User: A valine on one of the target's helices sits exposed, with the binder's phenylalanine, methionines and a lysine gathered around it. The target is a TPR repeat-containing protein from Methanohalobium, possibly a single domain of it, and the design is a 76-residue minibinder.

Target: MSENKNLDELQKKVKSCIQSKEPVTCINQTIRFANENDIDGIDLLELSIQERVNNNYDIAYVYTLASVQFLDNGEKAQAYHNAALIETSTGDENKAEDHYRIALELSPEYIRAHYNYAGLLDKLGRTDEAEKHYKKAKSLEANI

Starting binder: SLQDKLKEILKRSSVKFEVAAGKFETSLFNLMMLAKSDPGKYTPAVVKEETKKIKATRKADKAALTIQLAADIAAL

Predicted starting complex, target first:
Amino acid sequence: MSENKNLDELQKKVKSCIQSKEPVTCINQTIRFANENDIDGIDLLELSIQERVNNNYDIAYVYTLASVQFLDNGEKAQAYHNAALIETSTGDENKAEDHYRIALELSPEYIRAHYNYAGLLDKLGRTDEAEKHYKKAKSLEANI
Amino acid sequence: SLQDKLKEILKRSSVKFEVAAGKFETSLFNLMMLAKSDPGKYTPAVVKEETKKIKATRKADKAALTIQLAADIAAL
Repeated sequence: MSENKNLDELQKKVKSCIQSKEPVTCINQTIRFANENDIDGIDLLELSIQERVNNNYDIAYVYTLASVQFLDNGEKAQAYHNAALIETSTGDENKAEDHYRIALELSPEYIRAHYNYAGLLDKLGRTDEAEKHYKKAKSLEANI
Repeated sequence: SLQDKLKEILKRSSVKFEVAAGKFETSLFNLMMLAKSDPGKYTPAVVKEETKKIKATRKADKAALTIQLAADIAAL
């Protein structure tokens, strides 16, 4: 079974699933299909980004949460960061903050997560907290 | 101390892994945005080939950083 054909088939299944099923059902079906068809966490993150670009946030969320099952602890931070980006786009700022904090707990030197969390904090009027994360991100960039 | 040296190795390595992850995400997001804004230039075939390159670079970057981390730890 080809990886490209398998990704196309997965996309059809998830699109159909989300129209009629709860997100958790679609996440579990995605995990099962990925296990059976050699689809990895990076492939799922690609699909999440694709759907986010097209404003299909419910589908993007399914791919992002499914990807956690296929990522090591160092890579899970990227999945939680992507979940927070989606939640920010849909106006669920409390969930977004929670997932930024999980991403930064998993990877304290995650430059993009610091920047994007700072942006959320600024939006919420928590300017002193935002500045702390902006400074952390800039310091981390300087150490590369 | 060896503990301090290990902590610095792990911190520097973590930053490099996150930069590579950010490069992947930014490259892919920008490609897909370009495909929306200029579909004549960024046809489905072009997007498919560029996506393949971006994913290959991500996997290569992770592999190289994993090898360097192991080598840095072993040199302690």

How do they fit together?

Reply: That valine is the target's V53. The binder's first helix runs from the target's E109 and Y110 across I49 to V53, while lysines on its second helix pair with target acids, including D43, E46 and E75. Every structure here, and every gain, loss or tie, is a computational estimate rather than a measurement. Each variant is compared with the incumbent, the best design so far.

User: Say we put G22W into the binder. Gain, loss, or no real change in binding?

Reply: A large predicted loss. The binder's G22 only grazes the target's R112, and with tryptophan there the complex cannot be modelled reliably. The likely inference is that the helix passes too close to the target to admit such a ring.

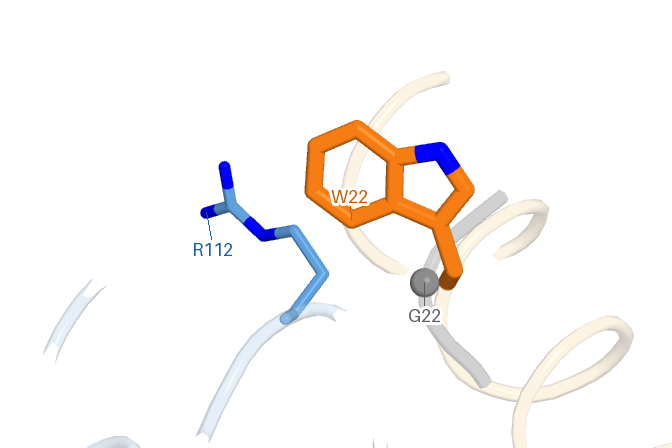
G22W beside the target's R112, with the old residue gray, the new one orange and the target's residues blue. In every panel, a dashed line is a polar contact in that particular model; the text counts only contacts that most of the models share.

User: Would E18K, F29N and K55Y together be expected to raise or lower binding?

Reply: Lower it sharply, most likely. In the incumbent, E18 hydrogen-bonds to the target's S107, F29 rests on its I49 and V53, and K55 forms salt bridges with its D43 and E46. The variant finds no dependable placement. It reverses a charge, makes a hydrophobic contact polar and removes a cation, so no single substitution can be blamed.

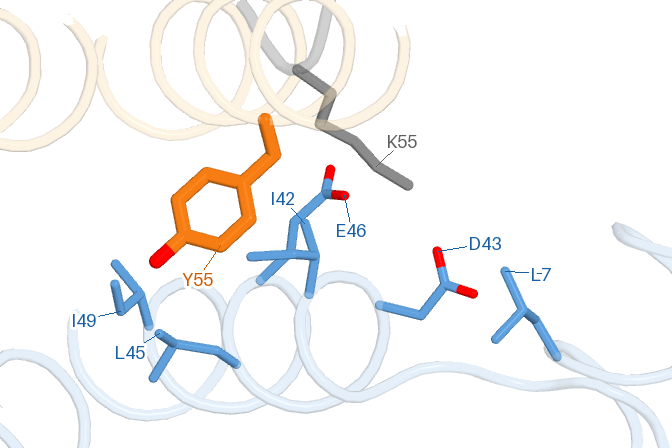
K55Y with the target's I42, D43, E46 and I49.

User: Claim: the K48W variant and the incumbent bind about equally. True or false?

Reply: True, as predicted. The binder's K48 just brushes the target's N4, and tryptophan lies against its M1 instead. Contact with a probably mobile chain end seems to be worth little.

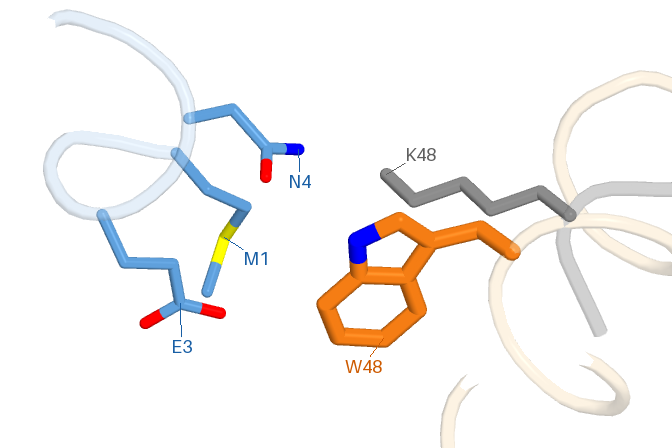
K48W near the target's M1, E3 and N4.

User: What's the likely effect of G22D?

Reply: Likely a loss in binding. Aspartate might seem a natural partner for the target's nearby R112, but no convincing complex emerges. As with tryptophan, lack of room may be the trouble, outweighing any attraction between charges.

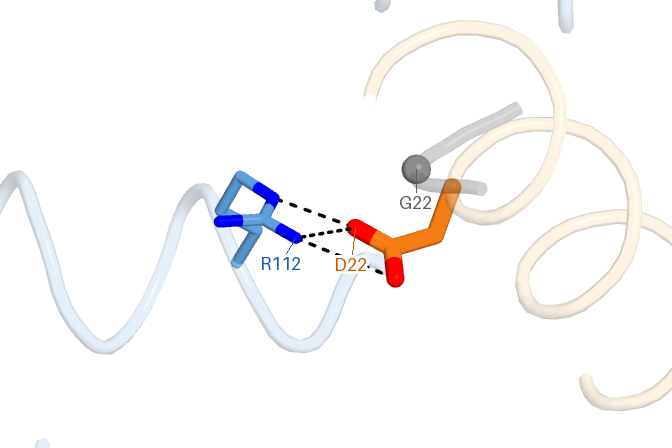
G22D beside the target's R112.

User: Does R58Q undermine what the incumbent already does well?

Reply: Yes, severely, in the prediction. The binder's R58 makes only glancing contact with the target's I42, E75 and Q78, yet glutamine leaves the binding mode uncertain. Those light contacts hardly explain so large a drop, though the shorter, neutral side chain may be less able to engage E75.

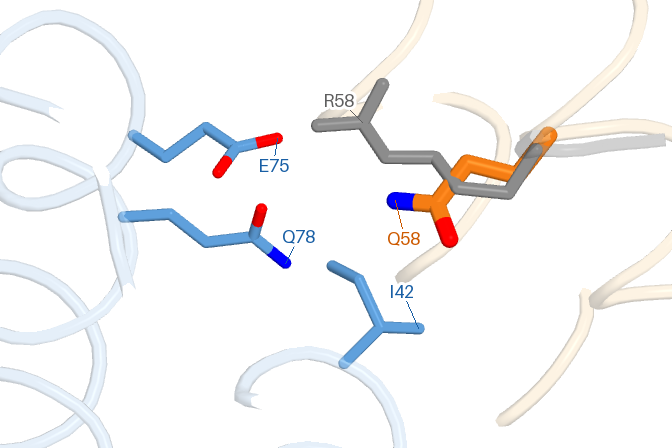
R58Q near the target's I42, E75 and Q78, with the variant laid onto the earlier design's pose.

User: Comment on whether K36E favors or disfavors binding.

Reply: It strongly disfavors predicted binding. The binder's K36 lies against the target's V53 and hydrogen-bonds to its backbone. Glutamate cannot donate that bond and brings negative charge toward an already acidic target, which may be why the variant has no trustworthy pose.

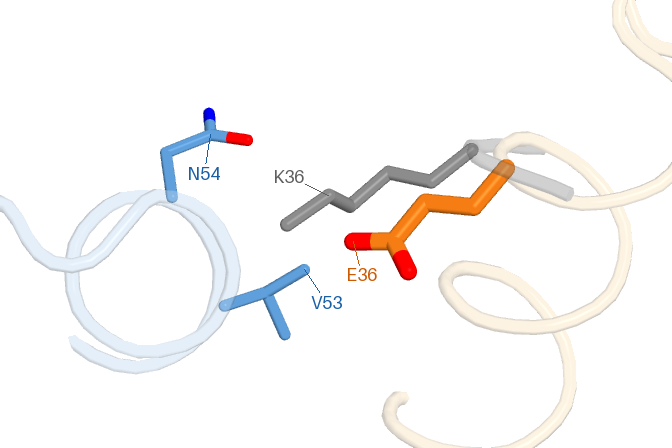
K36E near the target's V53 and N54, with the variant laid onto the earlier design's pose.

User: Suppose the binder carries M32F. Gain, loss, or no real change?

Reply: A predicted gain, and this variant becomes the incumbent. The binder's M32 sits against the target's I49, Q50 and V53; phenylalanine keeps those contacts and reaches E46 too. A broad, rigid ring plausibly covers this stretch of helix better than a flexible methionine.

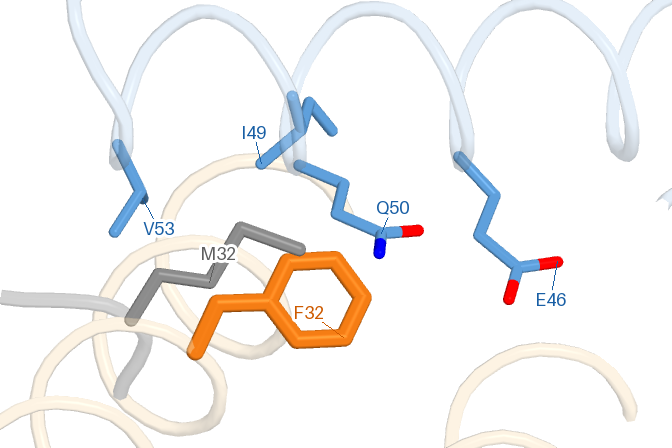
M32F against the target's E46, I49, Q50 and V53.

User: Relative to that incumbent, would A21L, K36Y and K55R together raise or lower binding?

Reply: Neither; predicted binding stays about level, and they are not kept. Where alanine skims the target's Q78, L21 meets its G74 and E75 and makes a backbone hydrogen bond to Q78. Y36 leans on the target's V53 without lysine's hydrogen bond, and R55 preserves the salt bridges to its D43 and E46. Gains and losses may cancel, but they cannot be separated here.

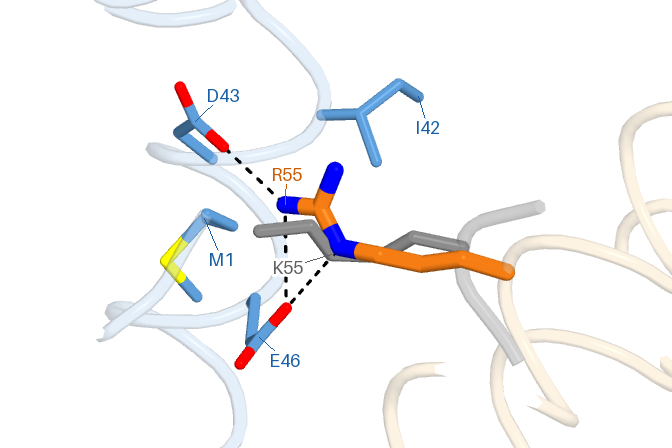
K55R with the target's I42, D43 and E46.

User: Claim: the F32Y variant and the incumbent bind about equally. True or false?

Reply: False; the variant is predicted to bind worse. Tyrosine still covers the target's I49, Q50 and V53, but hydrogen-bonds to E46 where phenylalanine simply lies against it. The new bond perhaps fails to repay the cost of stripping water from the hydroxyl and the acid.

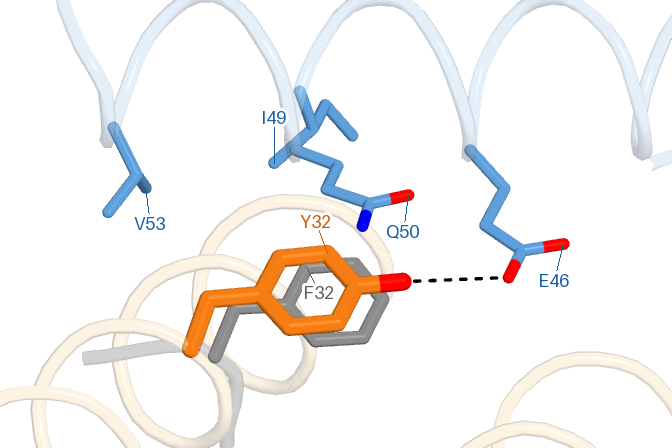
F32Y against the target's E46, I49, Q50 and V53.

User: What should we expect from G22A?

Reply: Likely a large loss. The binder is modelled in a different pose, with A22 faintly touching the target's R52 and V53 instead of R112. Tryptophan, aspartate and now a mere methyl group all fare badly, suggesting that the original pose has room only for glycine.

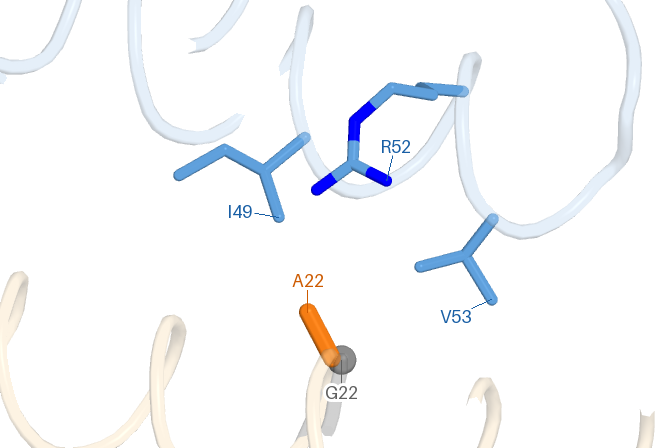
G22A near the target's I49, R52 and V53, with the old binder laid onto the new pose.

User: Does R58L undermine the incumbent?

Reply: Yes, the predicted damage is large. In this incumbent, R58 forms a salt bridge with the target's E75, which leucine trades for contact with its I42. Farther off, the binder's K11 leaves the target's E109, and its E25 and F29 leave the target's I49. The link to E75 may help seat the whole binder.

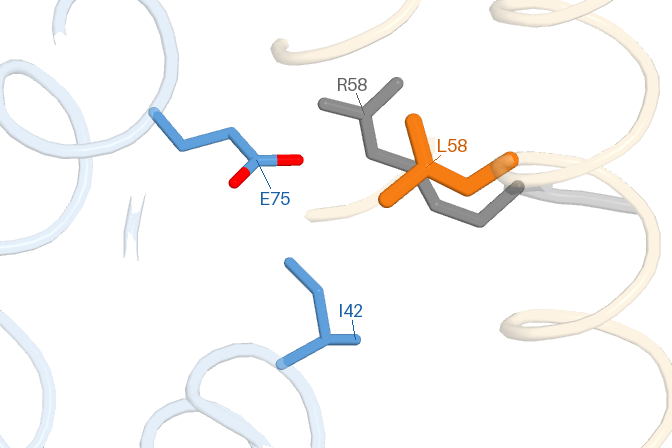
R58L with the target's I42 and E75.

User: Does R58Y favor or disfavor binding?

Reply: It does neither in the prediction, so arginine stays. Tyrosine replaces the salt bridge with a hydrogen bond to the target's E75 and lies against both E75 and I42, although the binder's K62 loses its pairing with the target's D72. Reaching E75 with a donor may therefore matter more than charge; glutamine is perhaps too short, and leucine has no side-chain donor.

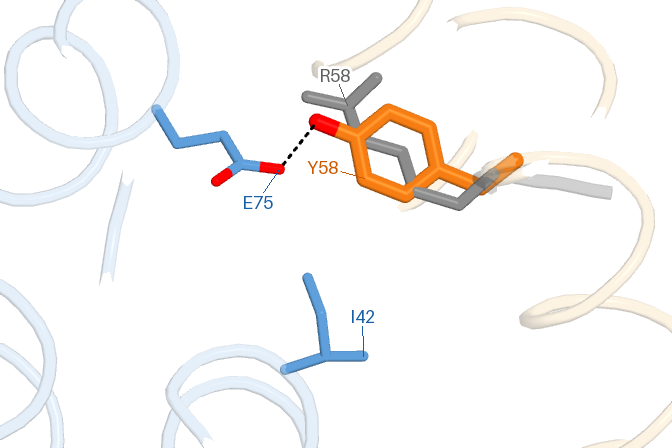
R58Y with the target's I42 and E75.

User: Say we introduce E25R. Gain, loss, or no real change?

Reply: A predicted loss. The binder's E25 forms salt bridges with the target's R52 and R112 and hydrogen bonds with its Q78 and N82. Arginine touches I49 and Q78 but gives up those bonds and puts positive charge beside R52. Acidic as the target is overall, this spot appears to want an anion.

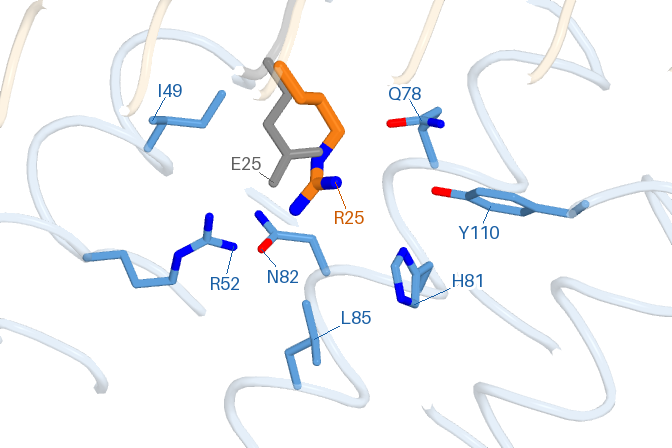
E25R among the target's I49, R52, Q78 and N82.

User: Would T51V be expected to raise or lower binding?

Reply: Raise it, most likely, making this the new incumbent. The binder's T51 rests on the target's E46, which valine barely reaches, while the binder's R58 gains contact with the target's I42. The contacts do not really explain the gain. Exchanging a hydroxyl for a methyl might improve how the binder's own helices fit together.

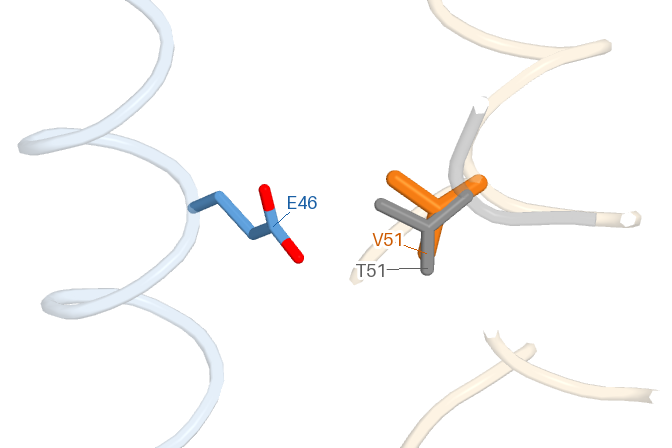
T51V beside the target's E46.

User: Claim: the R58W variant and the incumbent bind about equally. True or false?

Reply: False; predicted binding is much worse. Arginine here lies on the target's I42 and pairs with its E75, whereas tryptophan yields no reliable complex. Since tyrosine is tolerated, an aromatic ring alone seems not to be the problem. The indole may be too wide, or present its donor in the wrong place.

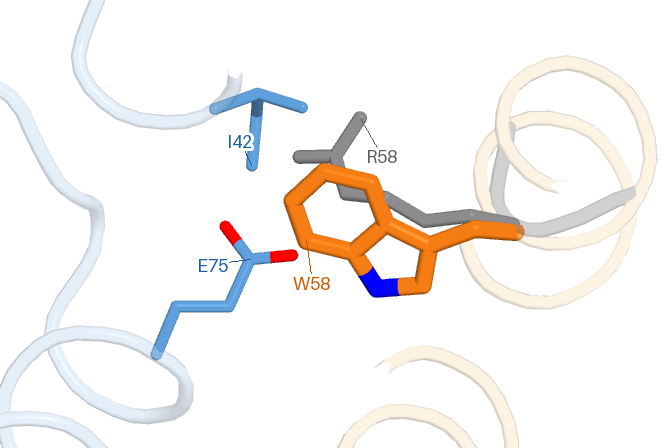
R58W near the target's I42 and E75, with the variant laid onto the earlier design's pose.

User: What's the likely effect of F29A?

Reply: Likely no real change, and the incumbent stands. The binder's F29 covers the target's I49 and V53, which alanine hardly touches. The ring appears dispensable, perhaps because the binder's L28, F32 and M33 already serve that patch.

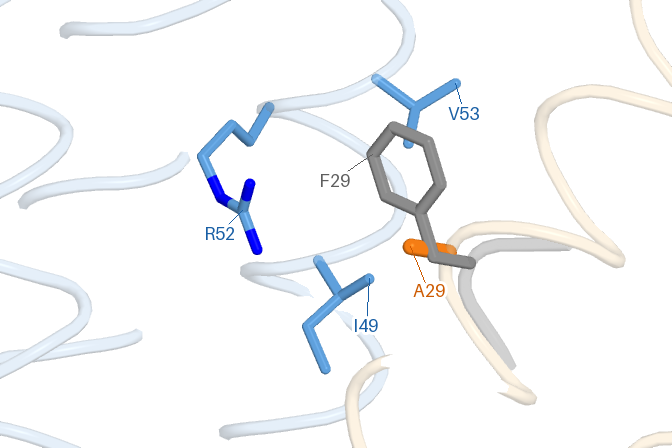
F29A near the target's I49, R52 and V53.

User: Does K55R, on its own, undermine the incumbent?

Reply: No, it is predicted to keep pace, though it is not adopted. Arginine retains the salt bridges to the target's D43 and E46 while losing lysine's contact with I42. Some distant contacts lapse too, including the hydrogen bond from the binder's E18 to the target's S107. Either cation seems to suit these acids.

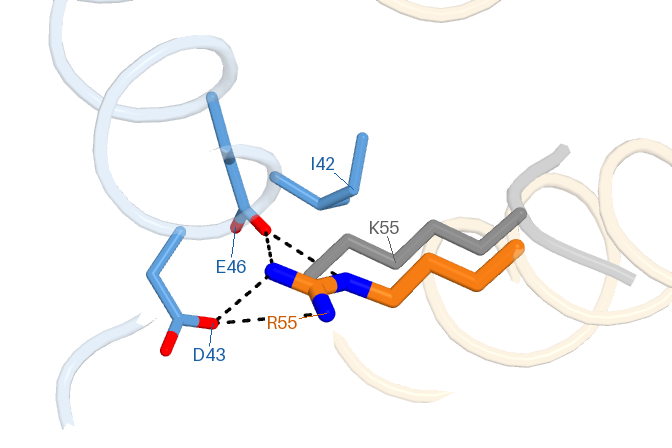
K55R with the target's I42, D43 and E46.

User: Comment on whether K16L, E18M and F29V together favor or disfavor binding.

Reply: They favor predicted binding, and the variant becomes the incumbent. L16 brushes the target's I144, where lysine has no steady contact. M18 gives up glutamate's hydrogen bond but lies against the target's G74, S107 and Y110. V29 keeps the target's V53 and releases I49. The binder also gains hydrogen bonds to the target's Q78, from A21's backbone and R58, and to its R112, from T26. Methionine may suit its acid-flanked site better than glutamate, but no substitution can be credited alone.

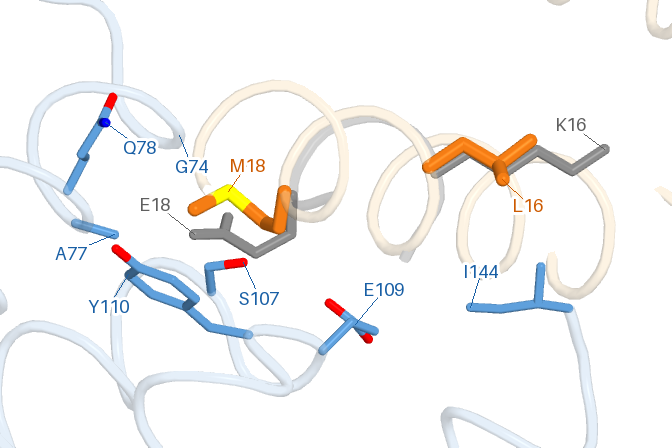
E18M and K16L with the target's G74, S107, Y110 and I144.

User: Which design comes out best overall?

Reply: That last variant, carrying K16L, E18M, F29V, M32F and T51V. It is predicted to bind far better than the start, with a confidently modelled interface.

Final binder: SLQDKLKEILKRSSVLFMVAAGKFETSLVNLFMLAKSDPGKYTPAVVKEEVKKIKATRKADKAALTIQLAADIAAL

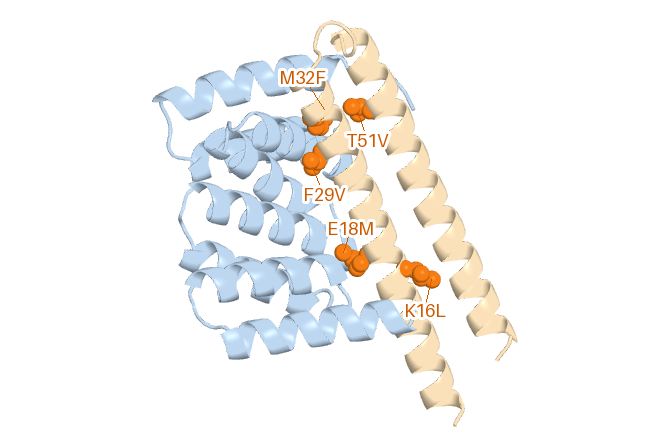
The whole final complex, with the target pale blue, the binder pale orange and the side chains that differ from the start as orange spheres.

User: So what does this target want from a binder?

Reply: The predictions favor hydrophobic cover over the target's I49, Q50 and V53, supplied by the binder's L28, F32 and M33. Phenylalanine does better at 32 than methionine or tyrosine, while 29 can be small. Valine is preferred to threonine at 51, and methionine at 18 fits against the target's Y110, though its support comes only from a combined change.

They also favor charges matched to their surroundings: lysine or arginine at binder position 55 for the target's D43 and E46, glutamate at 25 for its R52 and R112, and a long donor at 58, arginine or tyrosine, for its E75. The binder's K36 supplies a hydrogen bond to the target's V53 backbone, and its K62 pairs with the target's D72 and E75.

On the binder, the predictions argue against replacing G22, even with alanine, and against arginine at 25, glutamate at 36, and glutamine, leucine or tryptophan at 58.